Side-chain substitutions in a minibinder against Bacillales RNA polymerase

The target, RNA polymerase from Bacillales or possibly one domain of it: MSAEQQAIERLKCGDGSALKWLMEQYGDDILRTAVLLLKDYHMAEDVSQEVFITAFQKIKQYRGEGSLRGWLLKVTINLCRSKMRLVSWKRLLFREATIEENRVHSHLYNSAPNAEIEQWLLSLSLRESIEAMPFKYREVIVLYYYQELTIKEIAQVLTEPESTIKSKLLRGRRLLRHQLEEGGWQDETRA

The starting binder, 64 residues long: MLAFMTPEELWRDWLRRRRRRLREEPAALEEYLRRERRVRDNILRIVFGPNSDEVSDANYPDRR

The two are predicted to dock like this:
């Protein structure tokens, strides 16, 4: 029995200390997903906390179909969808840089060569393009590229047909391409 | 002596430890940048590559 299966069985038996193991294994994945979907670091931390509370309360509903990681991402998506439907929450939310971004920016400001700065700026531009997408495309782009789920796995997580996932991925890629081309990325060969 | 932490306390403890590591450890910064580079390179390869108008797991075979 794997360590993951042992943690699942402990949670099913009401042992909440097994959440520590889940947080160590999946906390970064969950938080990163929520940040990209909600565009608000503090709300993403709150949603991520709720994911693990929900996992403790509802682990008996996990039947072993698909991975535990996929199930936790499904919980994450559902909570993020709920937050995005509440219009009033946007008036209370403020977007700020993540701790990771602040650390990178301090490093770059103090000592980085120009090439490293340019690579980070490209990463920021990609993140901004993802955050500018309609939520339904953002979900699939995040699950496919950041969480590296297959189309079949994404269909299971989102409870949508694979054909719908393919259509959304195609649209999301076109939006990313358009956004990056408007920012001048493809014109790097022009002086 | 407190023998159990609530889920909320476990999460706040995990966040506190994560924040400290990211602020203070060069290795945590290096790992973060490596992961960001991987995602960026994968997105750019597929978005601007020859199969950008096609979507299938065959274009992304067993990469995980």
């Amino acid at each position: 029995m794997s360590a993951e299966q042992q943690a699942i069985e402990r949670l099913k038996c009401g042992d909440g200390s097994a959440l520590k193991w889940l947080m160590e294994q999946y906390g970064d994945d969950i938080l990163r997903t929520a940040v990209l979907l909600l565009k608000d670091y503090h709300m993403a931390e709150d949603v991520s906390q709720e994911v693990f509370i929900t996992a403790f309360q509802k682990i008996k509903q996990y039947r072993g179909e698909g991975s535990l990681r996929g199930w936790l991402l499904k919980v994450t998506i559902n909570l993020c969808r709920s937050k995005m439907r509440l219009v009033s929450w946007k008036r209370l939310l403020f977007r700020e840089a993540t701790i990771e971004e602040n650390r990178v920016h301090s490093h770059l400001y103090n000592s980085a060569p120009n090439a490293e700065i340019e690579q980070w700026l490209l990463s920021l531009s990609l993140r901004e393009s993802i955050e500018a997408m309609p939520f339904k495309y953002r979900e699939v782009i995040v699950l496919y590229y950041y969480q590296e789920l297959t189309i079949k796995e994404i269909a299971q997580v989102l409870t949508e047909p694979e054909s719908t996932i393919k259509s959304k991925l195609l649209r999301g890629r076109r939006l990313l391409r358009h956004q990056l081309e408007e920012g001048g990325w493809q014109d790097e060969t022009r002086a | 002596m407190l023998a159990f932490m609530t889920p909320e306390e476990l999460w706040r403890d995990w966040l506190r430890r994560r924040r400290r590591r990211l602020r203070e450890e060069p290795a945590a910064l290096e790992e973060y940048l490596r992961r960001e580079r991987r995602v960026r390179d994968n997105i750019l390869r597929i978005v601007f590559g020859p199969n950008s108008d096609e979507v299938s797991d065959a274009n992304y075979p067993d990469r995980r």

The binder lays two helices and a C-terminal loop across an extended site. Its first helix sets W11 and W14 against target M23 and its neighbors, and offers arginines to the acidic target residues E24, D28, E45 and E100. Its second helix runs from target V104 and W120 past Y145 to R173 and W185. The loop then follows the target surface around Y144, E148 and I151.

Every structure and effect on binding described here is a computed estimate, presumably reasonable but never measured. Each round alters the best design so far, called the reference, and is compared with it.

1. The substitutions L10E and R35K together leave predicted affinity about the same. In the first helix, glutamate at position 10 rests on target M23 as leucine does. In the second, K35 gives up arginine's salt bridge to target D29 but only grazes the like-charged target R32, so a lost attraction may be offset by less repulsion. The starting design remains the reference.

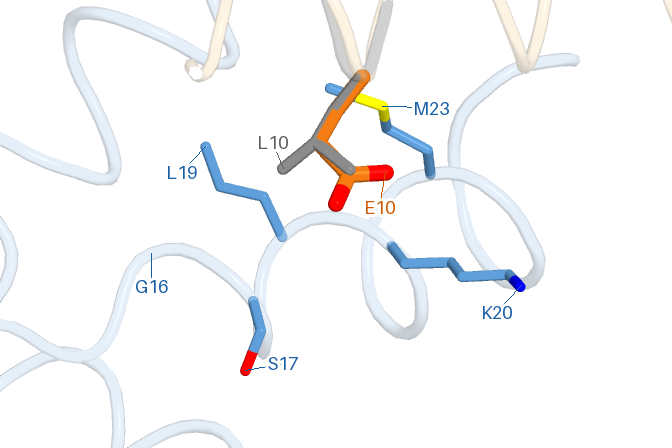
L10E beside target G16, S17, L19, K20 and M23, with the old side chain gray, the new one orange and target residues blue. Each close-up shows one of several predicted models, with close polar atoms joined by dashes; a bond that most other predictions lack is treated as absent in the text.

2. I46H, in the second helix, is predicted to boost binding. Isoleucine lies against target Y145 and R173; histidine keeps both contacts and adds hydrogen bonds to both residues. The likely reason for the gain is that a compact ring with polar nitrogens can engage a hydroxyl and a guanidinium group, which a hydrocarbon cannot hydrogen-bond to. Nearby, binder V39 gains contact with target Y145, and binder V47 with target L176. This variant becomes the reference.

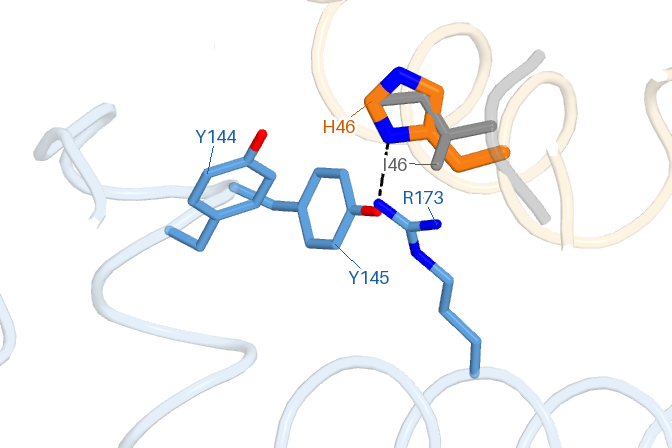
I46H with target Y144, Y145 and R173.

3. The pair F4G and D62E is computed to be neutral. These positions lie in loops near opposite ends of the binder, and neither holds a steady contact with the target before or after, which probably explains the indifference. Neither substitution is kept.

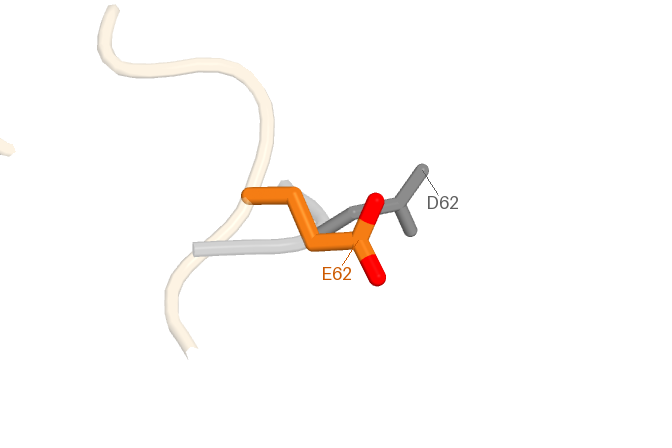
D62E, with no target residue near enough to be drawn.

4. Combining E54Q with Y60Q is expected neither to help nor to hurt. Both sit in the C-terminal loop. Position 54 loses its backbone hydrogen bond to target R173, while Q60 abandons the tyrosine's contacts with target Y144, Y145 and E148. That these losses cost so little suggests that the contacts are dispensable. The reference stands.

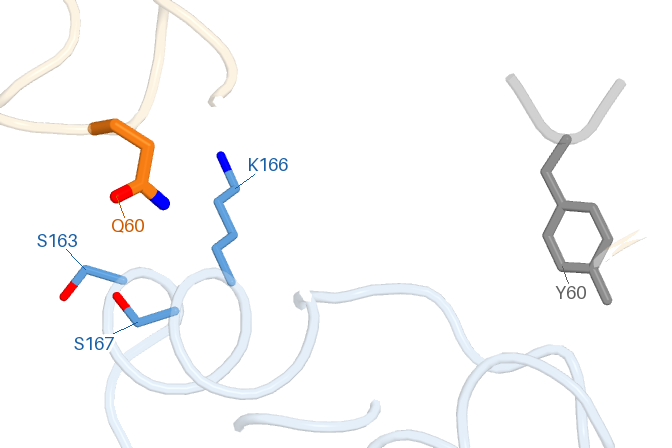
Y60Q, with the old binder laid onto the new pose and target S163, K166 and S167 drawn.

5. With R18K and R64W, the design is level with the reference by the score and is set aside. Lysine in the first helix preserves arginine's salt bridges to target D28 and E100, as suits a swap that conserves charge, though it no longer touches target L31. At the chain's end, R64 only brushes target E148, and tryptophan finds no lasting partner.

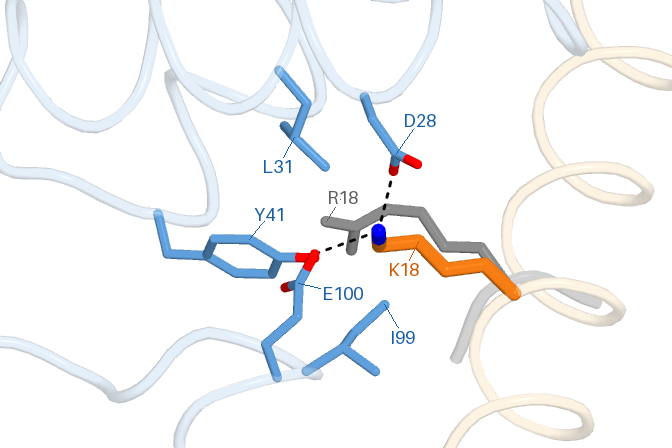
R18K among target D28, L31, Y41, I99 and E100.

6. R12Q and D57A bring no appreciable change in predicted binding. In the first helix, Q12 turns a glancing contact with target Q49 into a hydrogen bond. In the loop, the small A57 loses most of aspartate's contact with target T150. The effects may cancel or may both be minor, and the pair is dropped.

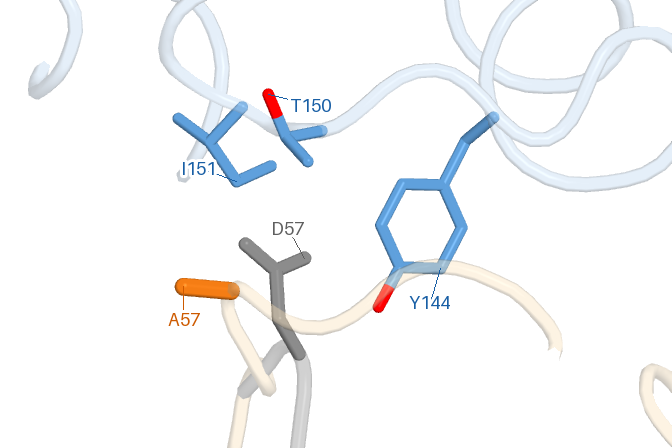
D57A near target Y144, T150 and I151.

7. L10P alone is computed to make little difference. Proline touches target M23, as leucine does. It usually strains a helix because it lacks a backbone amide hydrogen, but position 10 lies near the start of the first helix, where that penalty may be smaller. The reference keeps leucine.

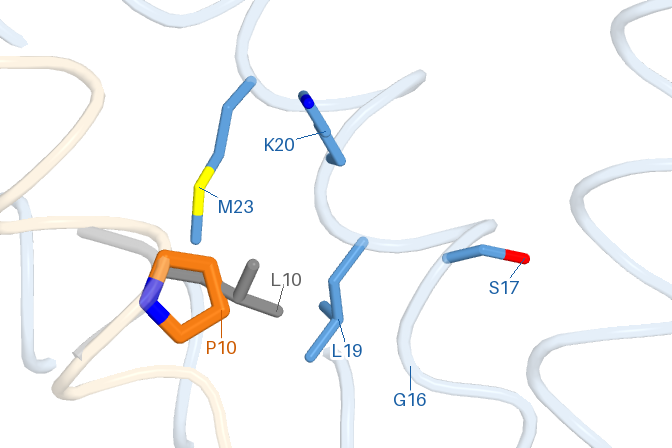
L10P beside target G16, S17, L19, K20 and M23.

8. H46W is computed to be unfavorable. Tryptophan still lies against target Y145 and R173 and also reaches target I141 and L169, yet histidine's hydrogen bonds are gone. Isoleucine lacks those bonds too and also ranks below histidine, so polar pairing appears to matter more here than added nonpolar surface. The indole's bulk may be a further burden. H46 stays.

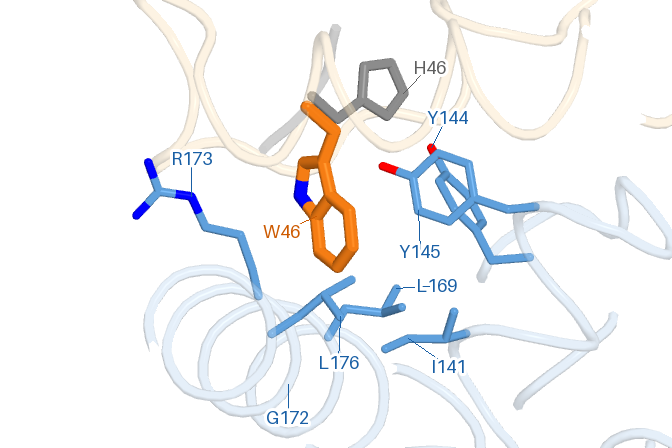
H46W surrounded by target I141, Y144, Y145, L169, G172, R173 and L176.

9. Predicted affinity holds steady with Y60D. Aspartate gives up the tyrosine's place on target Y144, Y145 and E148 and merely skims target T150. Other loop contacts shift: binder D53 gains a salt bridge to target R174, while binder V55 leaves target I151 and L169. The loop seems able to trade one set of contacts for another. The substitution is not carried forward.

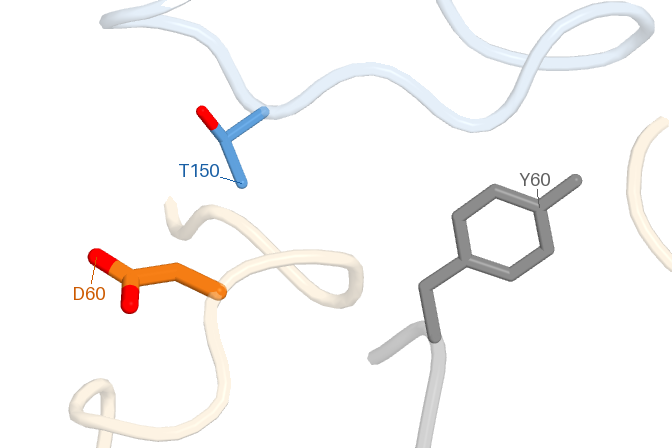
Y60D and target T150, with the old binder overlaid on the new pose.

10. L10T with V55I is neither superior nor inferior by the score. Threonine keeps the contact with target M23 and adds one with target K20. In the loop, valine touches target I151, K166, L169 and L170, whereas the larger isoleucine retains only L170. The contacts do not explain why this loss is tolerated. The reference is unchanged.

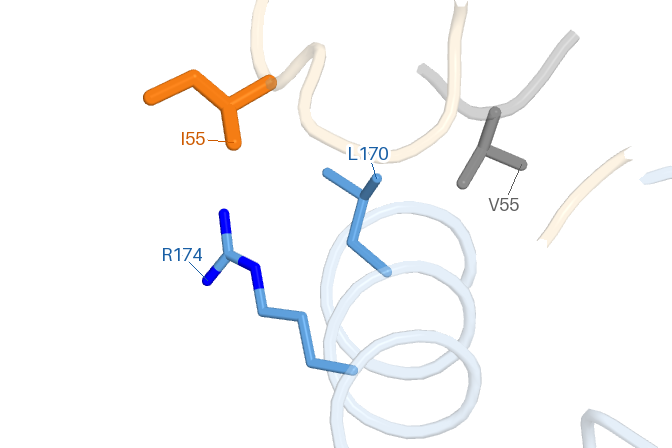
V55I near target L170 and R174, with the old binder laid onto the new pose.

11. Introducing P7M and L10E has no clear effect on expected binding. At the start of the first helix, the longer methionine extends proline's contact with target L19 to target I53 and F56. Position 10, meanwhile, shifts from target M23 to K20, and binder E8 loses touch with target I53. Packing seems to be redistributed rather than improved, and neither substitution is retained.

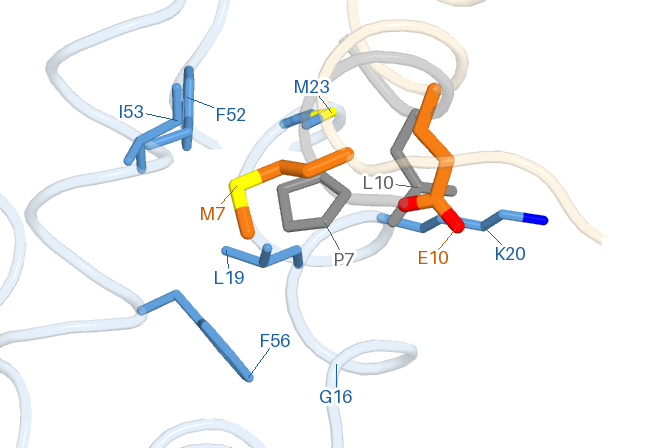
P7M and L10E with target G16, L19, K20, M23, F52, I53 and F56.

12. L44V and D53A are predicted to leave binding much as it is. Position 44, in the second helix, exchanges one hydrophobic partner for another, target L122 for W185. Loop residue 53 makes only marginal contact as either aspartate or alanine, so it probably has little to lose. The reference carries on.

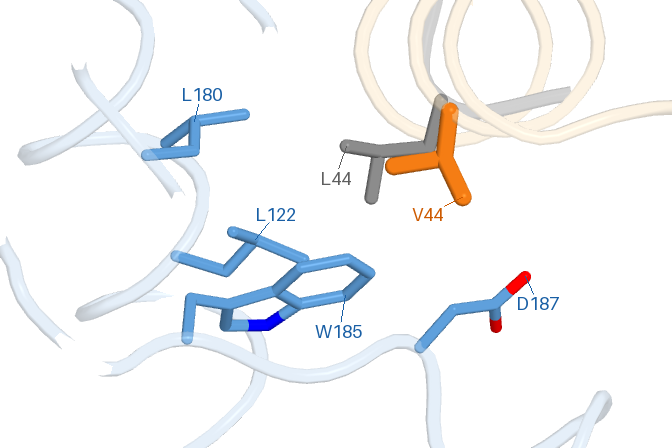
L44V with target L122, L180, W185 and D187.

13. The computed effect of L10M plus D57G is negligible, and the pair is not adopted. Methionine covers target M23 and also reaches target K20, while glycine, with no side chain, lets go of target T150. Together with round 6, this suggests that the aspartate at position 57 contributes little.

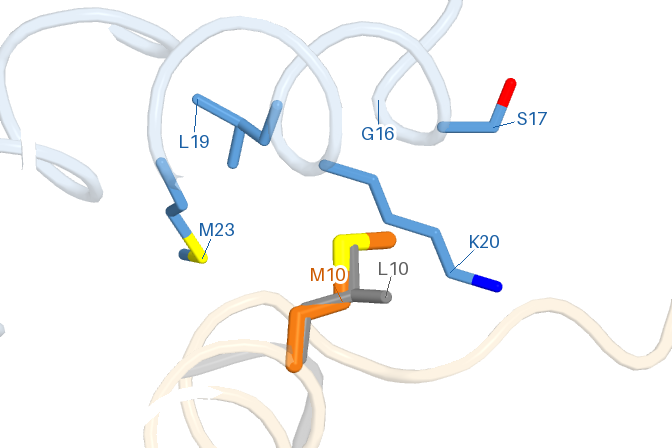
L10M beside target G16, S17, L19, K20 and M23.

14. With R18Y and N59P, predicted affinity increases. Tyrosine gives up arginine's salt bridges to target D28 and E100, but lies against both and hydrogen-bonds to D28; the neighboring binder R19 now pairs with target E100. In the loop, where asparagine has no stable partner, proline settles against target Y144 and E148, and its ring may also stiffen the backbone. Either substitution could account for the gain, since neither is tested alone. Both join H46 in the new reference.

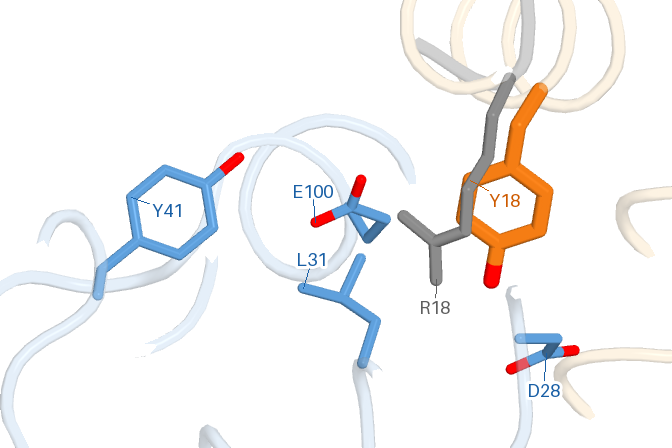
R18Y among target D28, L31, Y41 and E100.

15. R63M is expected to be neutral. Arginine, near the end of the loop, forms a salt bridge with target E153 and a hydrogen bond to the backbone of target E148; methionine makes no persistent contact. Polar links at a chain end compete with water and may be worth little. The reference retains R63.

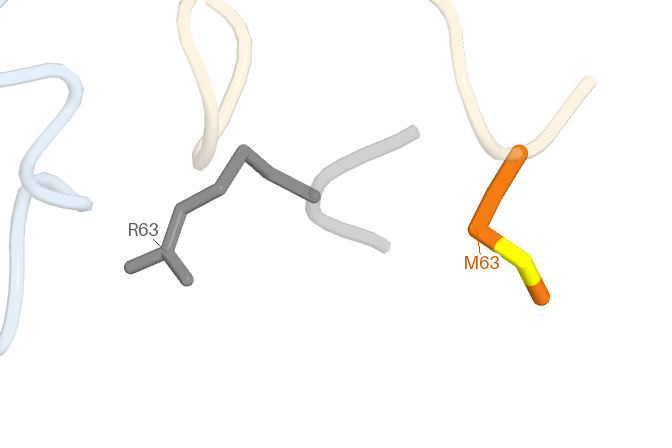
R63M, with the old binder overlaid on the new pose and no target residue close enough to be drawn.

16. W11N and R19H, both in the first helix, give a design comparable to the reference by the score. Asparagine loses tryptophan's contact with target F52 but still touches target M23 and Q49, and it hydrogen-bonds to target S48. Histidine keeps a hydrogen bond to target Y41 and meets target R103, while the salt bridges to target E45 and E100 disappear. A new salt bridge from binder R21 to target E24 may compensate in part, though the contacts do not fully explain such tolerance. Neither substitution is kept.

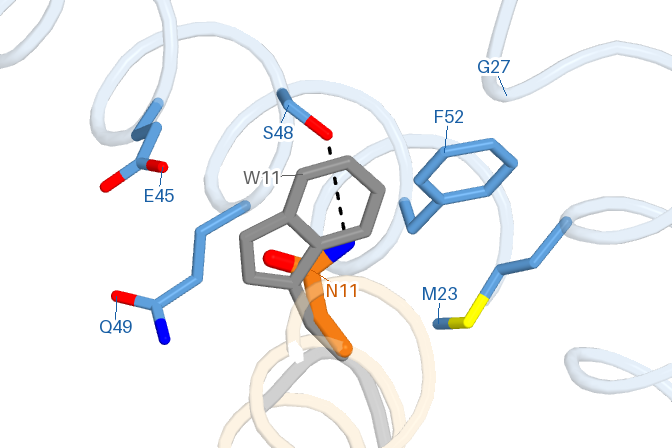
W11N with target M23, G27, E45, S48, Q49 and F52.

The best design overall comes from round 14 and carries I46H, R18Y and N59P. It is predicted to bind far better than the starting design, and its interface is modelled with confidence.

Its sequence: MLAFMTPEELWRDWLRRYRRRLREEPAALEEYLRRERRVRDNILRHVFGPNSDEVSDAPYPDRR

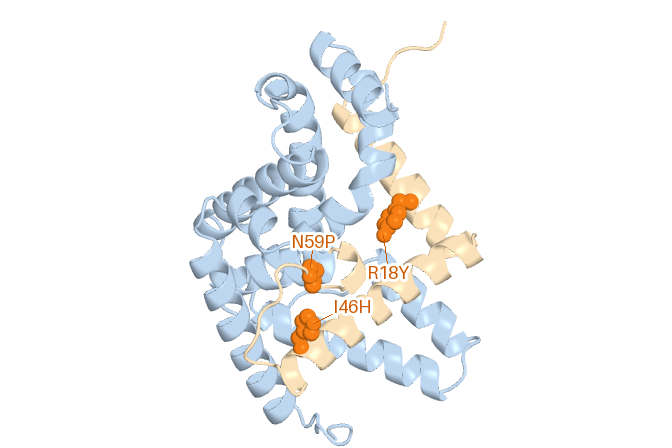
The whole final complex, with the target pale blue, the binder pale orange and the side chains that differ from the start as orange spheres.

The predictions favor a binder that engages this target with both helices and the loop. The clearest preference is at binder position 46, for a compact side chain able to hydrogen-bond to target Y145 and R173, as histidine does. Also favored, as a pair, are a tyrosine at 18 against target D28 and E100 and a proline at 59 against target Y144 and E148.

Much of the remaining modelled interface rests on binder residues that are never varied, so their roles are inferred from contacts alone. Aromatic W14, Y32 and F48 and aliphatic V39, I43 and V47 supply packing. Binder R17, E36 and R38 supply charges complementary to the target's E24, its R32 and R127, and its E148, respectively.

Binder position 10 accepts varied side chains, and positions 57, 60 and 63 can lose contacts at little predicted cost, so none of them looks a promising source of gains. The thing to avoid is trading the hydrogen bonds at position 46 for nonpolar bulk: isoleucine and tryptophan are both computed to be less favorable than histidine, even though tryptophan touches more of the target.